# Substitutions in a minibinder against a Roadblock/LAMTOR2 domain-containing protein

The target was a Roadblock/LAMTOR2 domain-containing protein.

Target sequence: MIQSILVCDSQGYPFYSKTMDPKLGELDPTIFSGLISAIGLIGKQLFKEDIAKISYGEAYEIVIITKELFGDDKLIYFVFIIEGDVDLKLMKQISTNIFIETKHVLKDPSAAKIDIKTKLDKLLSNLG

Starting binder sequence: SRRAIRRQKQANLDELWRLVYAFLGVLFNDGGSRAGKREMRRLAARIVYLARETVRLLRILEA

This is the structural model for those sequences.
Amino acid sequence: MIQSILVCDSQGYPFYSKTMDPKLGELDPTIFSGLISAIGLIGKQLFKEDIAKISYGEAYEIVIITKELFGDDKLIYFVFIIEGDVDLKLMKQISTNIFIETKHVLKDPSAAKIDIKTKLDKLLSNLG
Amino acid sequence: SRRAIRRQKQANLDELWRLVYAFLGVLFNDGGSRAGKREMRRLAARIVYLARETVRLLRILEA
């Protein structure tokens, strides 16, 4: 089960945050900027991969899918906090679809927040 | 020296992982509380600083 989704950039700017588990509360994007920067850095430097996974205990996993905004040294992170088994293909599909549909506005952070929220909220409502 | 830089980089990575797991511990055990959110902010600031220092060292080693 996807518990939370965060979309941010490599500078720590949050585009989107949604928490589906009331126990976690709403994720504060300012709180996450450091963690996201460090996880993104660790993934890039240690594994040179566009997907990083961090397990916490037996039940929780944080999945970070990285997208590169061409013509800019900016990376976009799609961060999923999951409990139990969640199909990686689903998280990759969400990330790719939203990135493709919004990348033309990602250079304008205010417009990108609105566009990502509209499209991601709609996509998540269709999943259940 | 490059050996000293490698040692400092590794020490920074070890501490960075410790701080990341401390952050996750607060998130999953106390993340909804005011105290938990304050602690996460404190840990995030330390994580950002240390991550930036680690990147600086890695770039020196790659030069």

All structures and binding outcomes here were computed predictions, and none was checked by experiment.

## Trial 1: Phe28Arg

Phe28Arg, in the binder's first helix, was predicted to be deleterious relative to the starting design. The phenylalanine had nestled among target Leu24, Tyr56, Tyr60 and Ile81, whereas the arginine could not be placed reliably. A charged side chain was probably a poor match for this aromatic and aliphatic pocket, and Phe28 stayed.

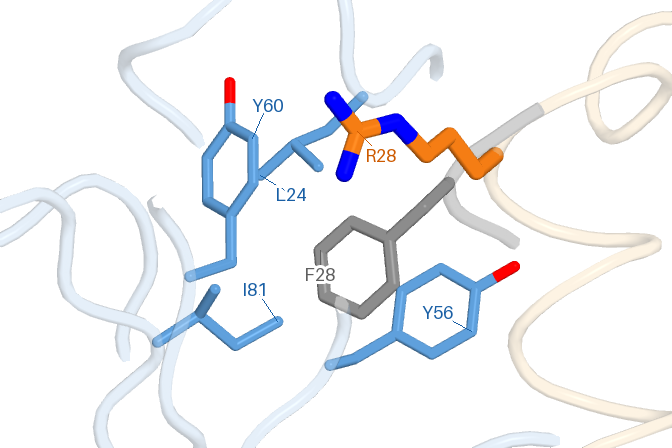
Phe28Arg beside target Leu24, Tyr56, Tyr60 and Ile81, with the old side chain in gray, the new one in orange and target residues in blue. Only one of the repeated predictions is pictured each time, with dashes for its possible hydrogen bonds; the text goes by what most predictions agree on, which may be fewer bonds.

## Trial 2: Ala44Leu

With Ala44Leu in the second helix, predicted binding was improved. Alanine had only grazed target Ile31, while leucine lay against Ile31, Gly34 and Leu35. A glycine leaves a hollow on a helix surface, and filling it plausibly outweighed the contacts that binder Phe23 and Leu27 lost with target Phe32. Leu44 was carried forward.

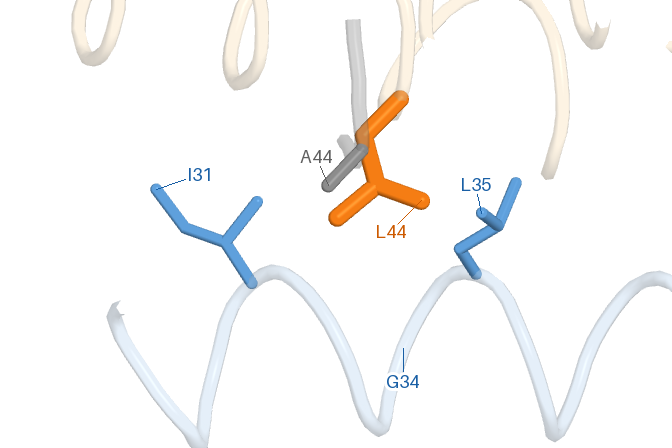
Ala44Leu with target Ile31, Gly34 and Leu35.

## Trial 3: Leu13Tyr and Leu58His

Combining Leu13Tyr in the first helix with Leu58His in the second gave what was expected to be a much stronger binder. Both leucines had touched target Leu46, as did their replacements. Tyr13 also reached target Phe47, and binder Arg59 gained a hydrogen bond to target Gln45.

The added aromatic packing and the hydrogen bond may both have helped, but neither substitution was tried alone, so the credit could not be divided. Both entered the best design so far.

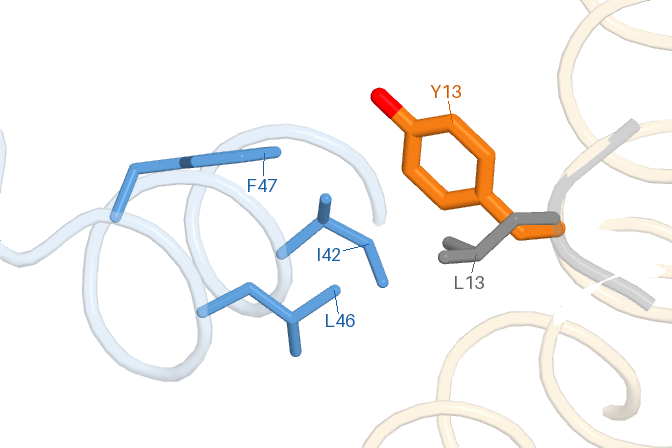
Leu13Tyr with target Ile42, Leu46 and Phe47.

## Trial 4: Asp30Asn

Asp30Asn, in the loop between the binder's helices, was predicted to be neutral. Neither residue made a lasting contact with the target, which probably explained why removing the negative charge mattered so little. Asp30 was retained.

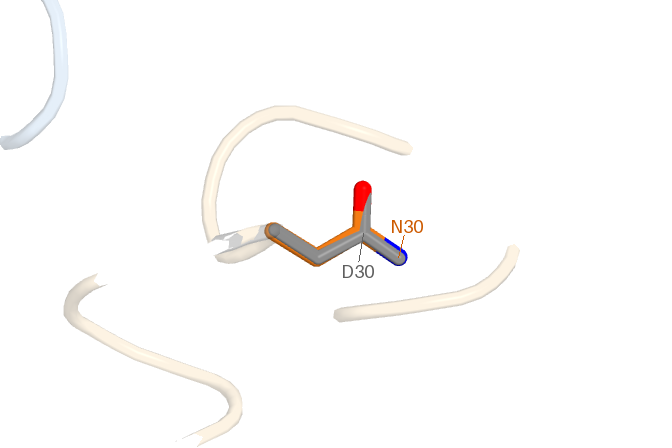
Asp30Asn, with no target residue near enough to be drawn.

## Trial 5: Tyr21Asp and Gly25Asp

The first-helix pair Tyr21Asp and Gly25Asp left predicted binding essentially unchanged. Tyr21 had rested on target Ile54 and hydrogen-bonded to the backbone of target Ser55, and Asp21 kept neither interaction. However, where Gly25 had scarcely met target Tyr56, Asp25 packed against it and formed a hydrogen bond. Binder Lys37 also picked up target Ile31. Losses and gains along this target strand may have cancelled out, and the pair was not adopted.

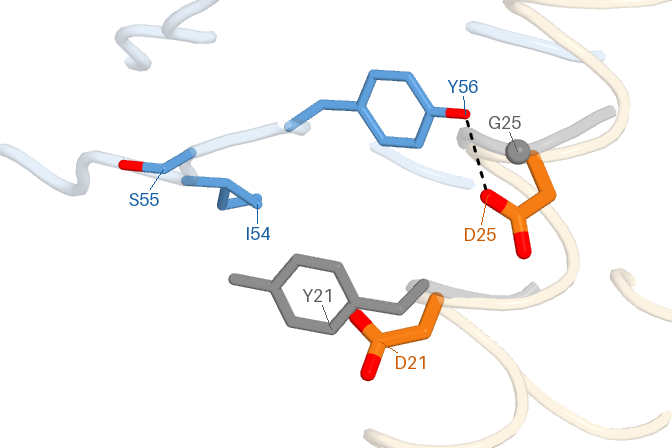
Tyr21Asp and Gly25Asp beside target Ile54, Ser55 and Tyr56.

## Trial 6: Lys37Asn and Thr54Leu

Together, Lys37Asn and Thr54Leu in the second helix were predicted to be harmful. Lys37 had lain against target Glu26 and hydrogen-bonded to its backbone, while the shorter asparagine touched target Ile31 instead. Leu54 kept threonine's contact with target Ile42, but binder Tyr13 lost target Leu46. Either the missing hydrogen bond or the extra bulk at position 54 could have been responsible, and neither substitution was kept.

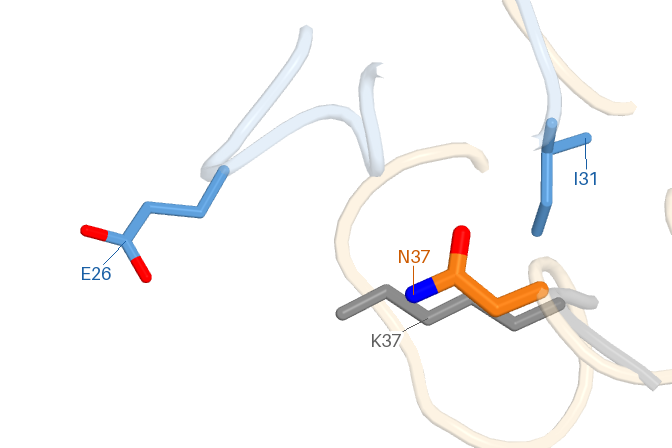
Lys37Asn with target Glu26 and Ile31.

## Trial 7: Leu27Met

Leu27Met, near the end of the first helix, was predicted to be beneficial. Old and new side chains met the same partners, the target's own Leu27 and Phe32, so the contacts did not explain the gain. The flexible, unbranched methionine may have settled into a space where leucine fitted awkwardly. Met27 joined the best design so far.

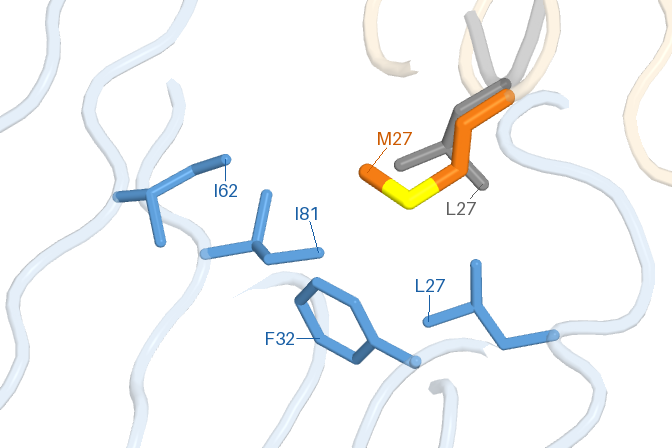
Binder Leu27Met with target Leu27, Phe32, Ile62 and Ile81.

## Trial 8: Ala51Val

Predicted binding was reduced by Ala51Val in the second helix. Alanine had sat against target Ala38 and Ile42, and valine added target Leu41. Elsewhere, though, binder Val20 lost target Leu35 and binder Leu44 lost target Ile31. The helices probably approached so closely here that a larger side chain disturbed the packing farther along. Ala51 stayed.

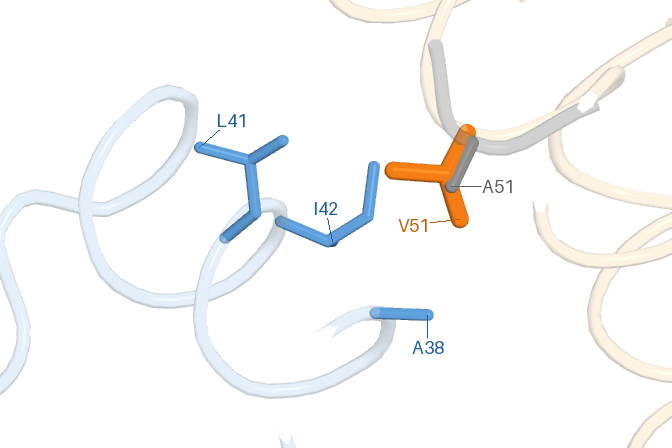
Ala51Val with target Ala38, Leu41 and Ile42.

## Trial 9: Phe23Ala

The first-helix variant Phe23Ala was expected to be a weaker binder than the best design so far. The ring had covered target Ile31 and Leu35, whereas alanine reached only Leu35. Binder Val20 moved from target Leu35 to Ile39, and binder Met40 and Thr54 gained target Ile31 and Leu46, respectively. These adjustments apparently did not replace the ring's nonpolar surface, and Phe23 was retained.

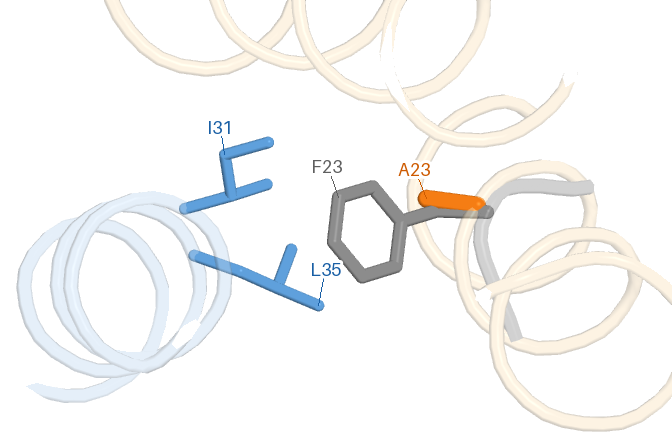
Phe23Ala beside target Ile31 and Leu35.

## Trial 10: Phe28Pro

Phe28Pro was inferior by the score and was set aside. In the best design so far, Phe28 touched target Leu24, Tyr56, Tyr60, Ile62 and Ile81. Proline held on to none of them, although binder Thr54 gained target Leu46. The vacated pocket was the likely cause, and proline, which lacks a backbone amide hydrogen, may also have unsettled the end of the helix.

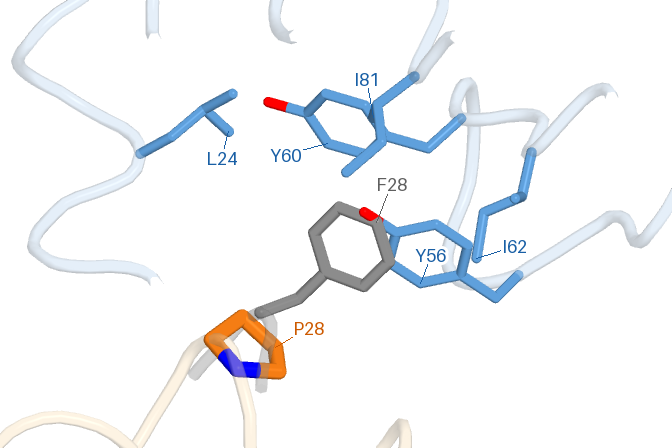
Phe28Pro with target Leu24, Tyr56, Tyr60, Ile62 and Ile81.

## Trial 11: Thr54Ser

Thr54Ser was predicted to be deleterious. Threonine had packed against target Ile42, but serine, smaller by one methyl group, only brushed it. The hydrogen bond from binder Arg59 to target Gln45 also disappeared. This suggested that the methyl group supplied useful nonpolar contact, and Thr54 stayed.

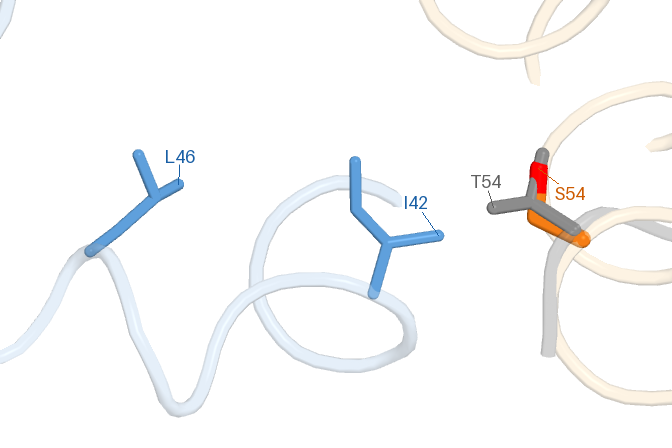
Thr54Ser beside target Ile42 and Leu46.

## Trial 12: Phe23Trp and Met27Tyr

With Phe23Trp and Met27Tyr, predicted binding was greatly reduced. Trp23 kept target Ile31 and Leu35 and added Phe32. Tyr27 still touched target Leu27 but exchanged Phe32 for Ile81, and binder Met40 gained target Ile31. Two enlarged side chains one helical turn apart may have crowded the same patch, although this trial alone could not separate their effects. Both were discarded.

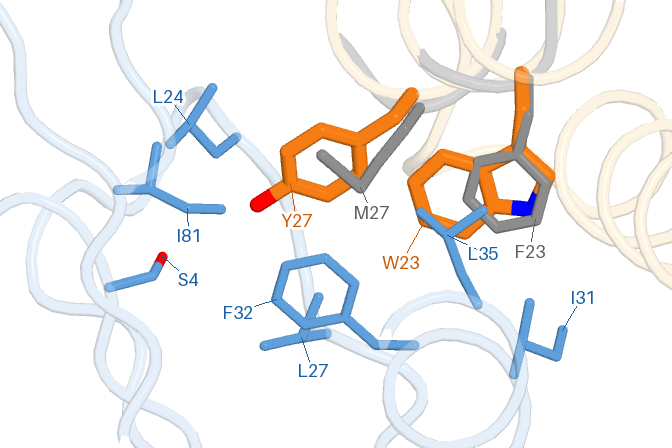
Phe23Trp and Met27Tyr among target residues including Leu27, Ile31, Phe32, Leu35 and Ile81.

## Trial 13: Phe28Leu

Phe28Leu was predicted to be harmful. Leucine preserved the contacts with target Tyr56 and Tyr60 but lost target Leu24, Ile62 and Ile81, while binder Tyr21 gained target Tyr56. Hydrophobic character alone seemed insufficient for this pocket, which probably needed the reach and flat face of the ring. Phe28 remained.

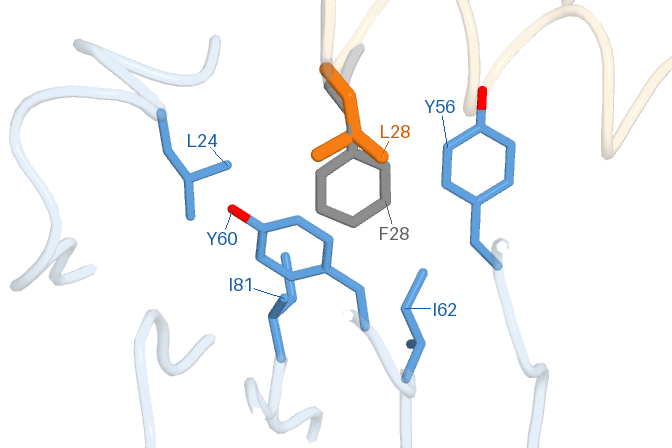
Phe28Leu with target Leu24, Tyr56, Tyr60, Ile62 and Ile81.

## Trial 14: Phe23Trp

On its own, Phe23Trp gave what was expected to be a weaker binder, and it was not kept. Tryptophan again added target Phe32 to Ile31 and Leu35, and binder Met40 again reached target Ile31. Meanwhile, binder Met27 lost target Phe32 and binder Phe28 lost target Ile62, so the larger ring appeared to displace its neighbors. The decline was smaller than in trial 12, suggesting that Met27Tyr had added harm, at least alongside Trp23.

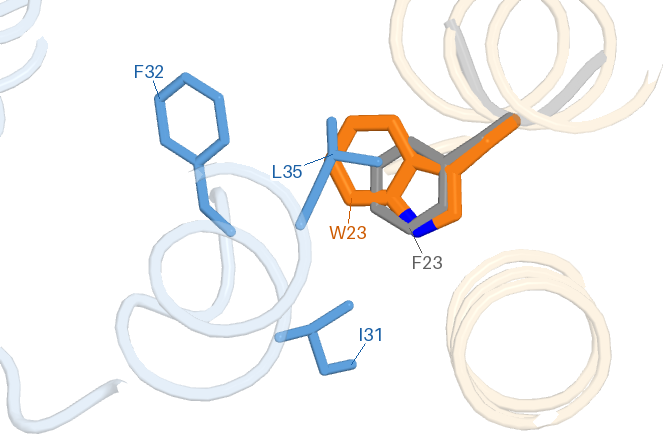
Phe23Trp with target Ile31, Phe32 and Leu35.

## Trial 15: Thr54Val

Predicted binding was about the same after Thr54Val. Valine, which has threonine's shape with a methyl in place of the hydroxyl, kept target Ile42 and added Leu46. Taken with the serine result, this implied that the small branched shape mattered more than the hydroxyl. The best design so far kept Thr54.

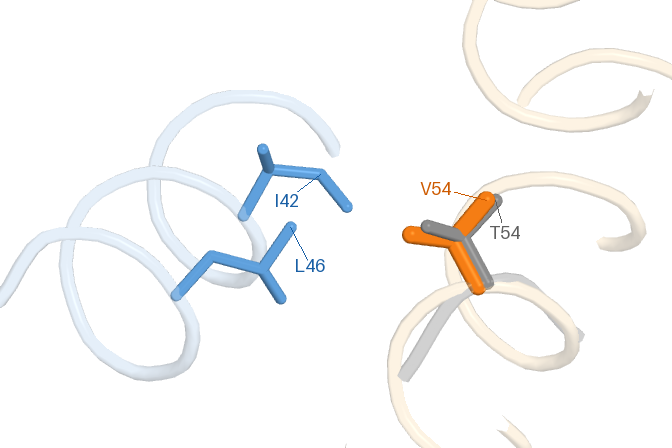
Thr54Val beside target Ile42 and Leu46.

## Trial 16: Ala51Met and Arg52Trp

The second-helix pair Ala51Met and Arg52Trp was inferior by the score. Methionine added target Leu41 to alanine's partners, Ala38 and Ile42, and Trp52 leaned on the same Leu41, which arginine had hardly reached. The contacts alone did not account for the decline. Crowding at position 51 would have agreed with the valine result, but an effect of replacing Arg52 could not be excluded. Neither substitution was carried forward.

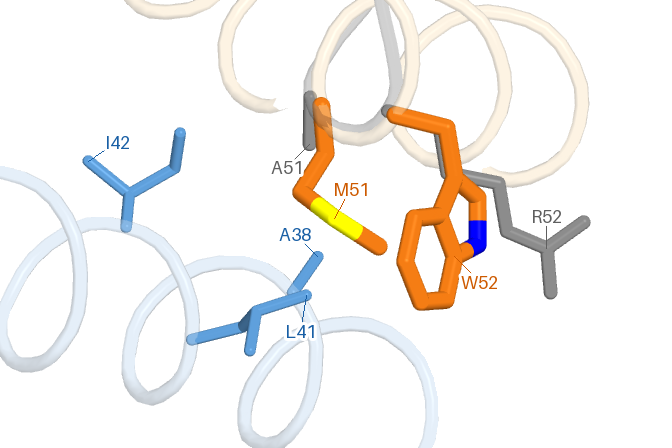
Ala51Met and Arg52Trp with target Ala38, Leu41 and Ile42.

## Trial 17: Met27Ala

Met27Ala was predicted to be neutral. Alanine made only glancing contact with methionine's partners, target Leu27 and Phe32, but binder Phe23 and Leu24 both closed onto Phe32, and binder Thr54 gained target Leu46. Against that, binder Phe28 lost target Tyr60, and binder Arg41 lost its salt bridge to target Asp28. Repacking by the neighbors may have compensated for the smaller side chain. Met27 stayed.

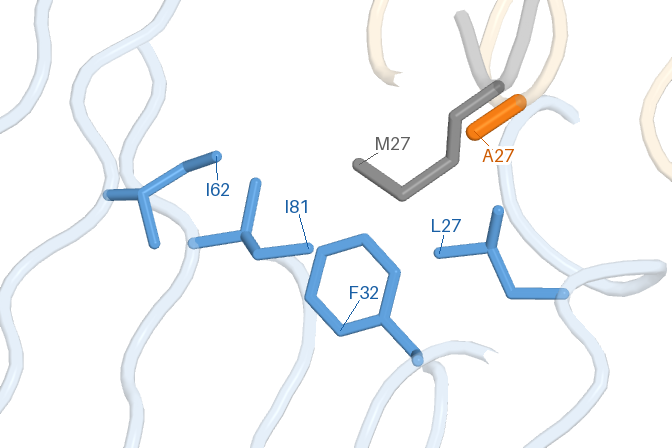
Met27Ala with target Leu27, Phe32, Ile62 and Ile81.

## The final design: Leu13Tyr, Leu27Met, Ala44Leu and Leu58His

The best design overall came from trial 7 and carried these four substitutions. Its interface was modelled with confidence, and it was expected to be a much stronger binder than the starting design.

Final sequence: SRRAIRRQKQANYDELWRLVYAFLGVMFNDGGSRAGKREMRRLLARIVYLARETVRLHRILEA

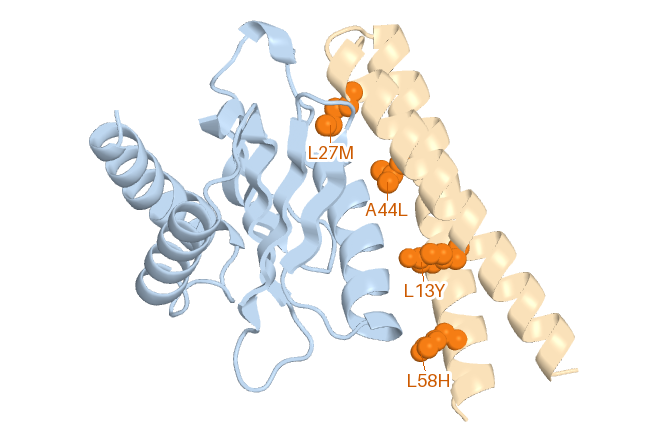
The final complex, with the target in pale blue, the binder in pale orange and the side chains that differed from the start as orange spheres.

## What the predictions favored for this target

The predictions favored a largely hydrophobic two-helix face with side chains sized to their sites. Binder position 28 did best with phenylalanine in the pocket around target Tyr56 and Tyr60, and position 23 did best with phenylalanine over target Ile31 and Leu35. In the second helix, leucine was preferred at 44, over target Gly34, and alanine at 51, opposite target Ala38. Position 54 suited a small branched residue, threonine or valine, against target Ile42.

Binder Tyr13 and His58, near target Leu46, gave the largest predicted gain as a pair. Position 27 favored methionine over leucine but also tolerated alanine. Around this core, the final model had hydrogen bonds from binder Tyr21, Asn29 and Arg59 to the target's Ser55 backbone, Tyr56 and Gln45, respectively, plus the salt bridge from binder Arg41 to target Asp28. Their individual value was not isolated.

The predictions argued against arginine, proline or leucine at 28, alanine or tryptophan at 23, added bulk at 51, serine at 54, and especially tryptophan at 23 combined with tyrosine at 27. Extra contacts for a single side chain were an unreliable guide to predicted binding, and had to be weighed against what the rest of the interface lost.